Side-chain changes in a minibinder against bacterial PurS

The target was PurS, a bacterial subunit of phosphoribosylformylglycinamidine synthase.

Target sequence: MRYNIRIAVERKKGVADPEGKTIFEALGRLGYEKVKSVRVAKLFDVVINAKNENEAKSVAEEISERVLSNPVIETFTILSISETGDGGNE

Starting binder, 84 residues: SKGERKMKAAIRKVVDMIKAGEDVNDILIAMGDEAEELEVEYLLEFLNTVEEEAIRFGNLKLAAMIERQFGSLKETAKRILANQ

In silico complex, binder last:
């Protein structure tokens, strides 16, 4: 089975997000006063071949913790898991 | 200038942590805190200088993680400055 998994990685609450702050300040200089905050996340679209959704999720969680994020500073969120059809090639 | 003095103070603070051999994650958190307080005009010099010092003191793990954690901030700063 082929699974498309969407993963967001962002700074933990309480950890600085200087990129978000920098963008927020730039928007203020441009006159976008209605914008009250900006936070940044990196989005990963990952394709995983797995026997079932539970296995796909387990692989996604492992790579998120070990590779896609720094778990001391960042958190990850699995936004979606979808089966992309059989494809016939596993 | 006030912004330049703030940047130099931020560099000194983080480089002192590198020299003291503090934990990589503690250094990265401090870098984020300092970067959040700097005006965009000083971010590239701050980030590049700290990365160079990490390499000079042999902390290659920190240097790699600076690029991982702050590479997108560098690009965002370049984009903002190019539009000013």
């Amino acid at each position: 089975m082929r699974y498309n998994i969407r993963i967001a990685v962002e700074r933990k609450k309480g950890v600085a997000d200087p990129e978000g702050k920098t963008i927020f300040e730039a928007l203020g200089r441009l006159g976008y006063e209605k914008v009250k905050s900006v936070r940044v996340a990196k989005l990963f679209d990952v394709v995983i071949n797995a026997k079932n959704e539970n296995e796909a999720k387990s692989v996604a969680e492992e790579i998120s913790e070990r590779v896609l994020s720094n778990p001391v500073i960042e958190t990850f969120t699995i936004l979606s898991i979808s089966e992309t059809g059989d494809g016939g090639n596993e | 200038s006030k912004g330049e003095r703030k940047m130099k103070a931020a560099i000194r603070k983080v480089v002192d942590m590198i020299k003291a051999g503090e934990d990589v994650n503690d250094i990265l958190i401090a870098m984020g805190d300092e970067a959040e307080e700097l005006e965009v005009e000083y971010l590239l010099e701050f980030l590049n200088t700290v990365e160079e010092e990490a390499i000079r003191f042999g902390n290659l793990k920190l240097a790699a993680m600076i690029e991982r954690q702050f590479g997108s901030l560098k690009e965002t700063a370049k984009r903002i400055l190019a539009n000013q």

The site comprised a target helix running through Pro18, Glu19, Thr22 and Ala26, the loop from Ser69 to Ile73, and nearby strand residues including Arg11, Lys42 and Glu74. The binder faced it with helices 2, 3 and 4. Nothing was assayed; all structures and effects on binding were predicted by a model. Each variant was built on and compared with the current lead, initially the starting design.

1. The predicted result of I80L, in helix 4, was essentially unaffected binding. The binder's Ile80 had packed against the target's Thr22 and Ala26, whereas leucine retained only Ala26. Either branched hydrocarbon seemed adequate here, and the lead kept isoleucine.

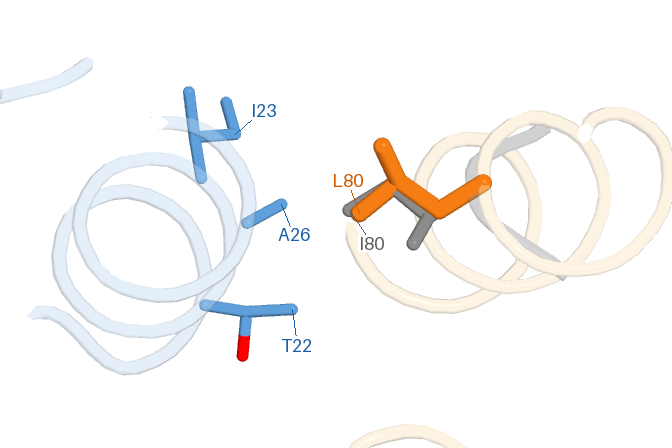
The I80L change beside target Thr22, Ile23 and Ala26, with the old side chain in gray, the new one in orange and target residues in blue. Each close-up shows one of several predicted models, with close polar atoms joined by dashes; a bond that most other predictions lack is treated as absent in the text.

2. Relative to the current lead, D33N with M65E strengthened the predicted association. Binder position 33, in helix 2, only grazed target Ala16 before and after. In helix 4, Met65 had packed on target Asn70, which Glu65 merely brushed, while the backbone of binder Arg68 gained a hydrogen bond to target Lys42. That bond may have helped, but neither change could be credited alone. Both were carried forward in the new lead.

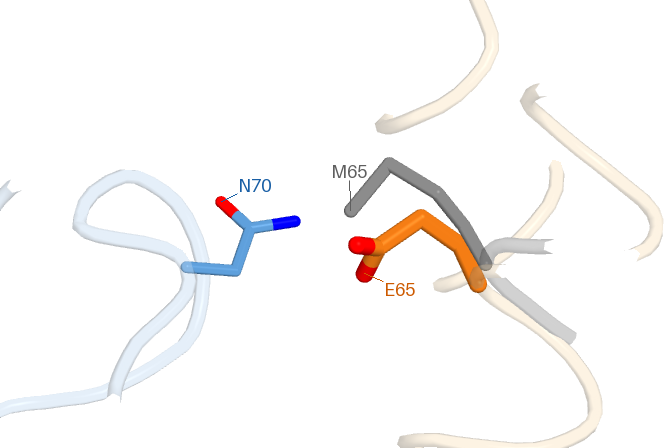
The M65E change beside target Asn70.

3. N25P with E39K yielded a binder predicted to grip the target far less firmly. Asn25, in binder helix 2, had hydrogen-bonded to target Asn70 and packed on Val72; proline kept only the packing. Binder loop position 39 made no lasting contact as either residue. The lost bond and proline's tendency to distort helices were plausible causes, although E39K could have contributed. The pair was dropped.

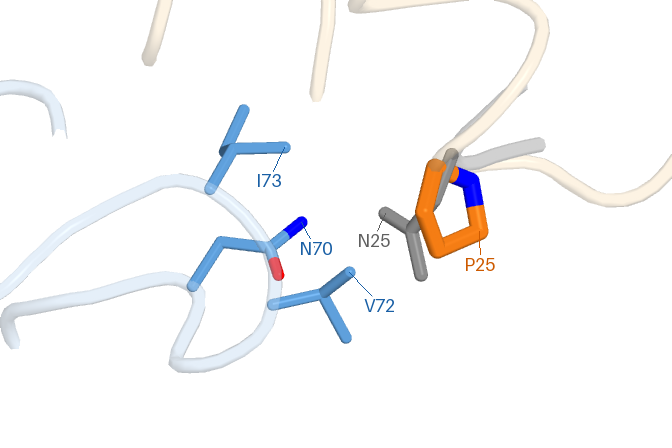
The N25P change beside target Asn70, Val72 and Ile73.

4. According to the structural model, A35Y greatly decreased binding. The binder's Ala35, in helix 2, had rested against target Pro18, and with tyrosine the complex could not be modelled reliably. A spot that suited a methyl group probably lacked room for an aromatic ring. Alanine was retained.

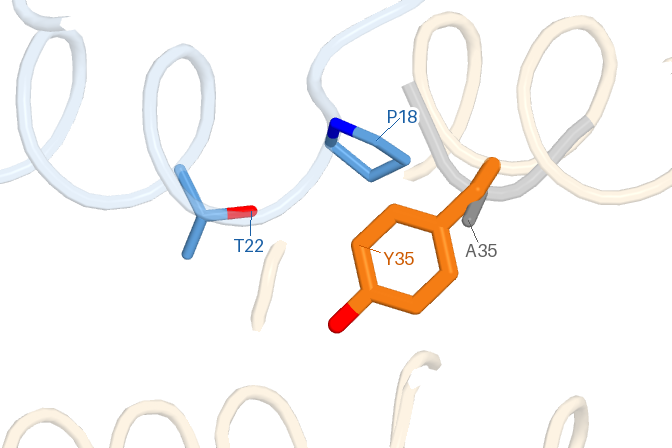
The A35Y change beside target Pro18 and Thr22.

5. Predicted affinity after G32W with F70L was sharply reduced. Gly32, in binder helix 2, had lightly touched target Ala16 and Pro18, and Phe70, in helix 4, had packed on Pro18. The variant had no dependable binding geometry. Tryptophan may have crowded the interface, or leucine may have covered the proline less well than a flat ring did. Neither was kept.

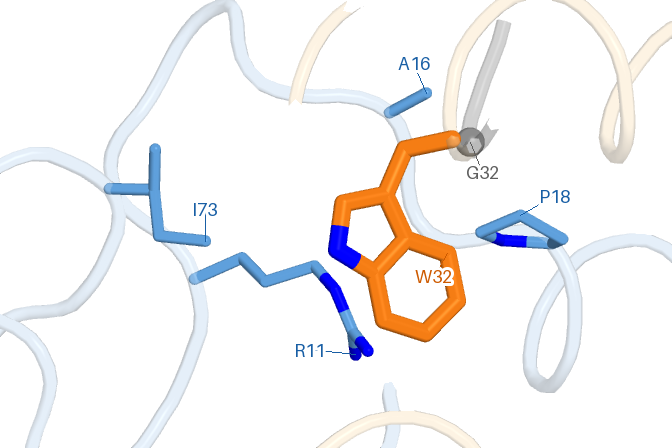
The G32W change beside target Arg11, Ala16, Pro18 and Ile73.

6. The variant combining A35K and L43A was predicted to bind much worse. Binder Ala35 had packed on target Pro18, and Leu43, in helix 3, on Thr22; afterwards the binder could not be placed with confidence. Lysine, like tyrosine, may have been too large for position 35, while shortening Leu43 could have left a gap. Their effects were not separable, and the lead stood.

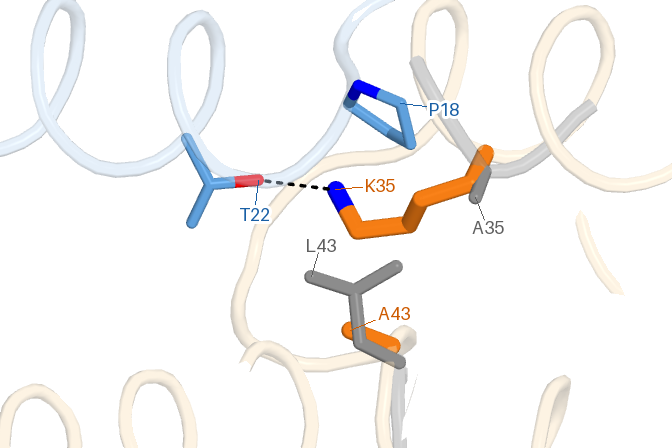
The A35K and L43A changes beside target Pro18 and Thr22.

7. The net effect of V40T with F70Y was little change in predicted binding. In binder helix 3, Val40 had packed on target Thr22, whereas the more polar threonine only skimmed Thr22 and Arg29. Tyr70 preserved phenylalanine's contact with target Pro18 and added packing and a hydrogen bond to Arg11, but binder Gln69 lost its backbone bond to that arginine. Gains and losses may have cancelled, and the pair was not adopted.

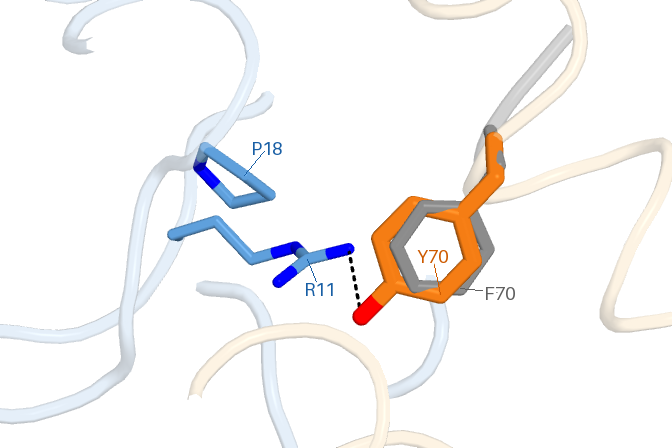
The F70Y change beside target Arg11 and Pro18.

8. Compared with the current lead, E65K weakened the modelled association. Binder Glu65 had been in marginal contact with target Asn70, and lysine made no persistent contact. The hydrogen bonds from the binder's Arg68 backbone to target Lys42 and from its Gln69 side chain to Arg11 also disappeared. A positive charge may have been unfavorable near these basic target residues. Glutamate stayed.

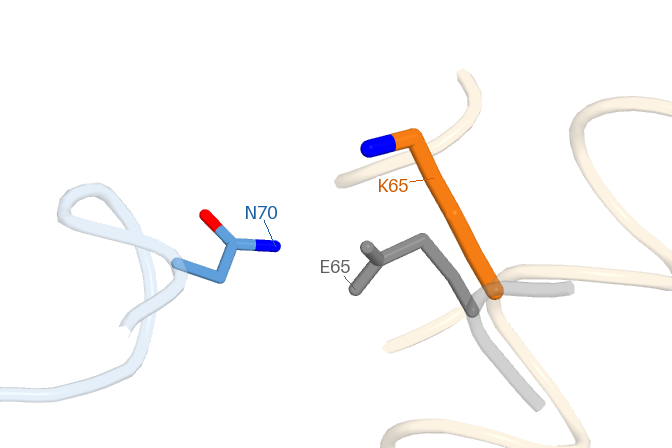
The E65K change beside target Asn70.

9. A20K gave a binder expected to hold the target about as firmly. Neither alanine nor lysine at this helix 1 position engaged the target, which probably explained the tolerance for added length and charge. The lead was unchanged.

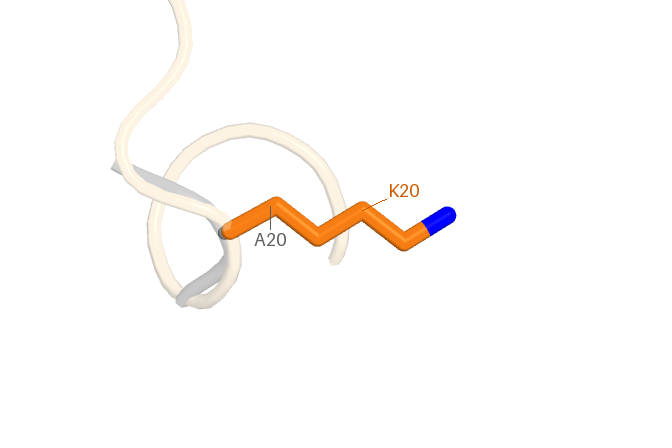
The A20K change, with no target residue near enough to be drawn.

10. In the model, N25F with E39Y decreased binding severely, leaving no credible docked arrangement. Binder Asn25 had engaged target Asn70 and Val72, while Glu39 had no regular partner. Phenylalanine, like proline, could not supply asparagine's side-chain hydrogen bond, and it added bulk. Position 39 had again changed too, so the cause remained uncertain. Both changes were discarded.

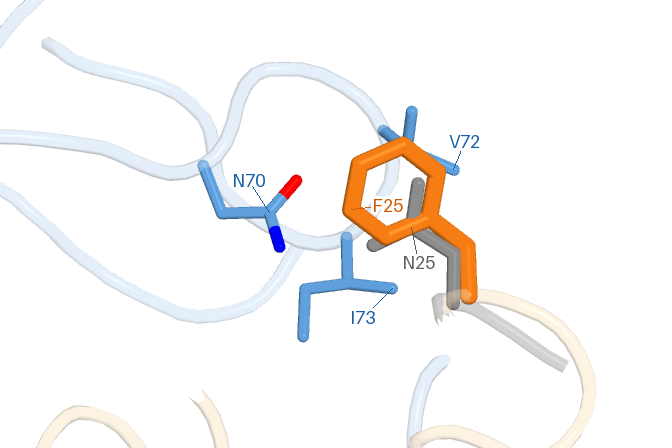
The N25F change beside target Asn70, Val72 and Ile73.

11. Computed affinity after D26V was about the same. Although adjacent to Asn25 in binder helix 2, position 26 made no sustained target contact as aspartate or valine. The added hydrophobic surface apparently had nothing to pack against, and aspartate remained.

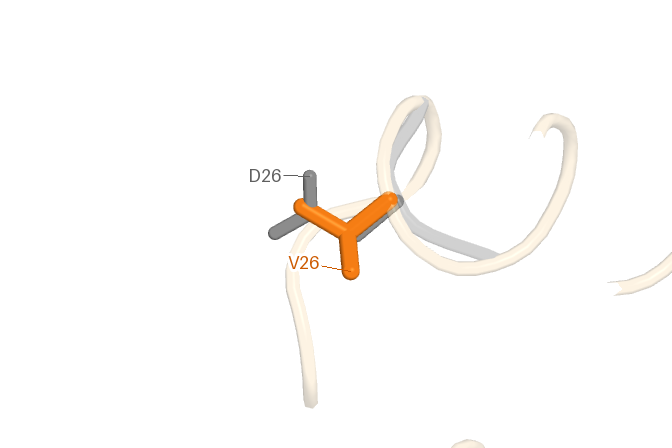
The D26V change, with no target residue near enough to be drawn.

12. The variant carrying L43F and R68K bound far worse in the prediction. Binder Phe43 packed on target Thr22 as leucine had. In helix 4, Lys68 hydrogen-bonded to the backbone of target Val67, replacing the bond from the Arg68 backbone to target Lys42. Binder Phe70 also lost its packing on Pro18. The larger residue at 43 may have displaced neighboring side chains, but its effect was not isolated from that of R68K. Neither was retained.

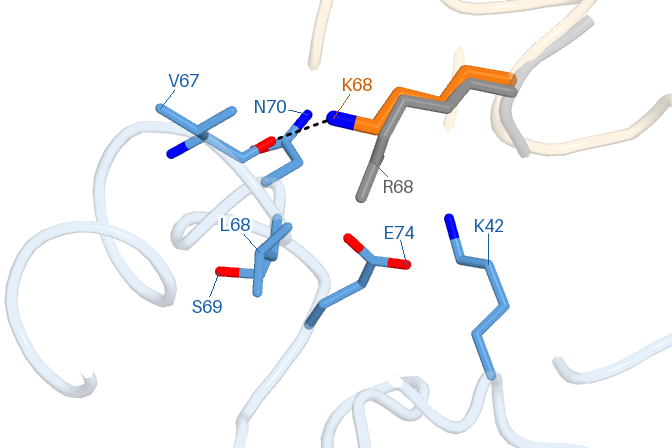
The R68K change beside target Lys42, Val67, Leu68, Ser69, Asn70 and Glu74.

13. For L73Q, the predicted result was much poorer binding. The binder's Leu73, in helix 4, had packed against target Pro18, Glu19 and Thr22. Glutamine still reached Pro18 and Glu19 but lost Thr22. Burying a polar amide in this hydrophobic patch, with no compensating hydrogen bond to the target, was probably costly. Leucine was kept.

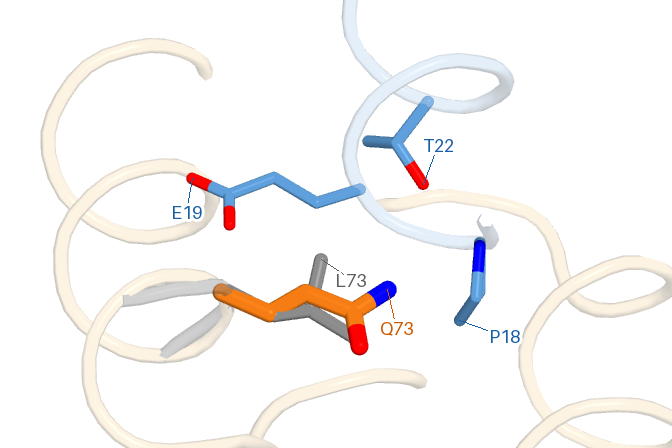
The L73Q change beside target Pro18, Glu19 and Thr22.

14. Against the current lead, Q69F with Q84Y did not appreciably alter the predicted association. In binder helix 4, Phe69 kept the backbone bond to target Arg11 but traded glutamine's side-chain bonds to Arg11 and Glu74 for packing on Arg11, Asn70, Ile73 and Glu74. At the binder's C-terminus, Gln84 had grazed target Arg29; tyrosine hydrogen-bonded to it and packed on it and Leu30. Binder Asn25 gained contact with target Ile73, while Arg68 lost its backbone bond to Lys42. The added packing may only have offset the lost polar bonds, and the lead stood.

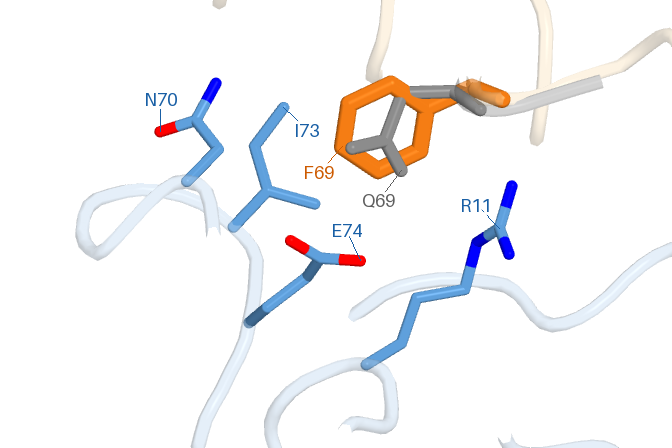
The Q69F change beside target Arg11, Asn70, Ile73 and Glu74.

15. N25D with Q69E produced a binder predicted to grip less firmly. Binder Asp25 preserved asparagine's contacts with target Asn70 and Val72. Glu69 kept the backbone bond to target Arg11 and formed a salt bridge with it, but placed a negative charge beside target Glu74, previously glutamine's hydrogen-bond partner. Repulsion may have outweighed the salt bridge, although a cost from charging position 25 was also possible. The pair was set aside.

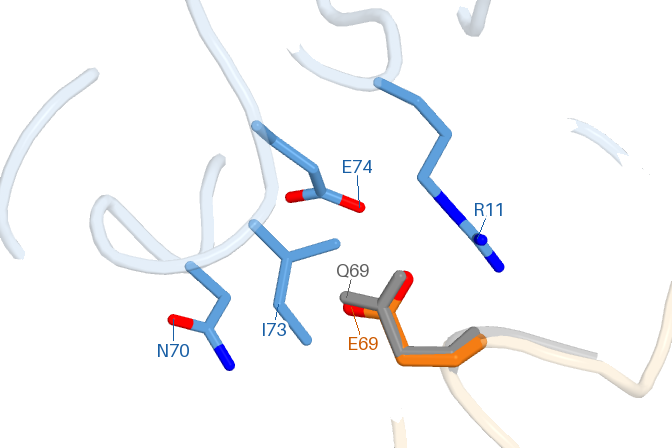
The Q69E change beside target Arg11, Asn70, Ile73 and Glu74.

16. According to the model, L60E increased binding. This position in binder helix 4 had no stable target contact as leucine or glutamate, so direct contacts did not explain the gain. An indirect effect on the binder's conformation or charge was possible. The change was carried forward.

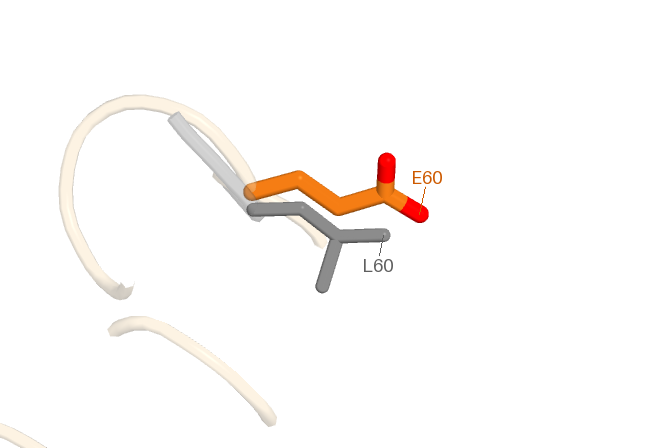
The L60E change, with no target residue near enough to be drawn.

The best design overall carried D33N, M65E and L60E and was predicted to bind far better than the starting design. In its confidently modelled interface, binder Glu65 hydrogen-bonded to target Asn70, and binder Arg68 formed a salt bridge with target Glu74 despite lying near the like-charged Lys42.

Final sequence: SKGERKMKAAIRKVVDMIKAGEDVNDILIAMGNEAEELEVEYLLEFLNTVEEEAIRFGNEKLAAEIERQFGSLKETAKRILANQ

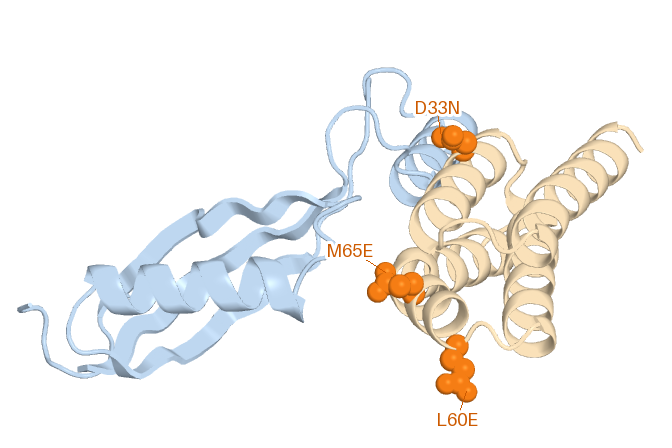
The final complex, with the target in pale blue, the binder in pale orange and side chains that differ from the start as orange spheres.

The predictions favored close nonpolar packing on the target's Pro18 and Thr22. The clearest requirements were a small residue at binder position 35 and a hydrophobic one at 73. Evidence from paired changes also supported leucine at 43, glycine at 32 and an aromatic ring at 70, while isoleucine and leucine both served at 80. Binder Leu28 and Ile29 on target Ile73, and Ser72 and Thr76 bonding to target Glu19, were present in the starting and final interfaces but went untested.

Around the target's Asn70, Arg11 and Glu74, the predictions favored retaining binder Asn25, Arg68 and a neutral residue at 69, with glutamate rather than lysine at 65. Glutamate was also preferred at 60, away from the interface. The features to avoid were bulk at 35, a polar amide at 73, positive charge at 65 and, less certainly, bulk at 32, loss of hydrogen bonding at 25 and an acidic side chain beside target Glu74.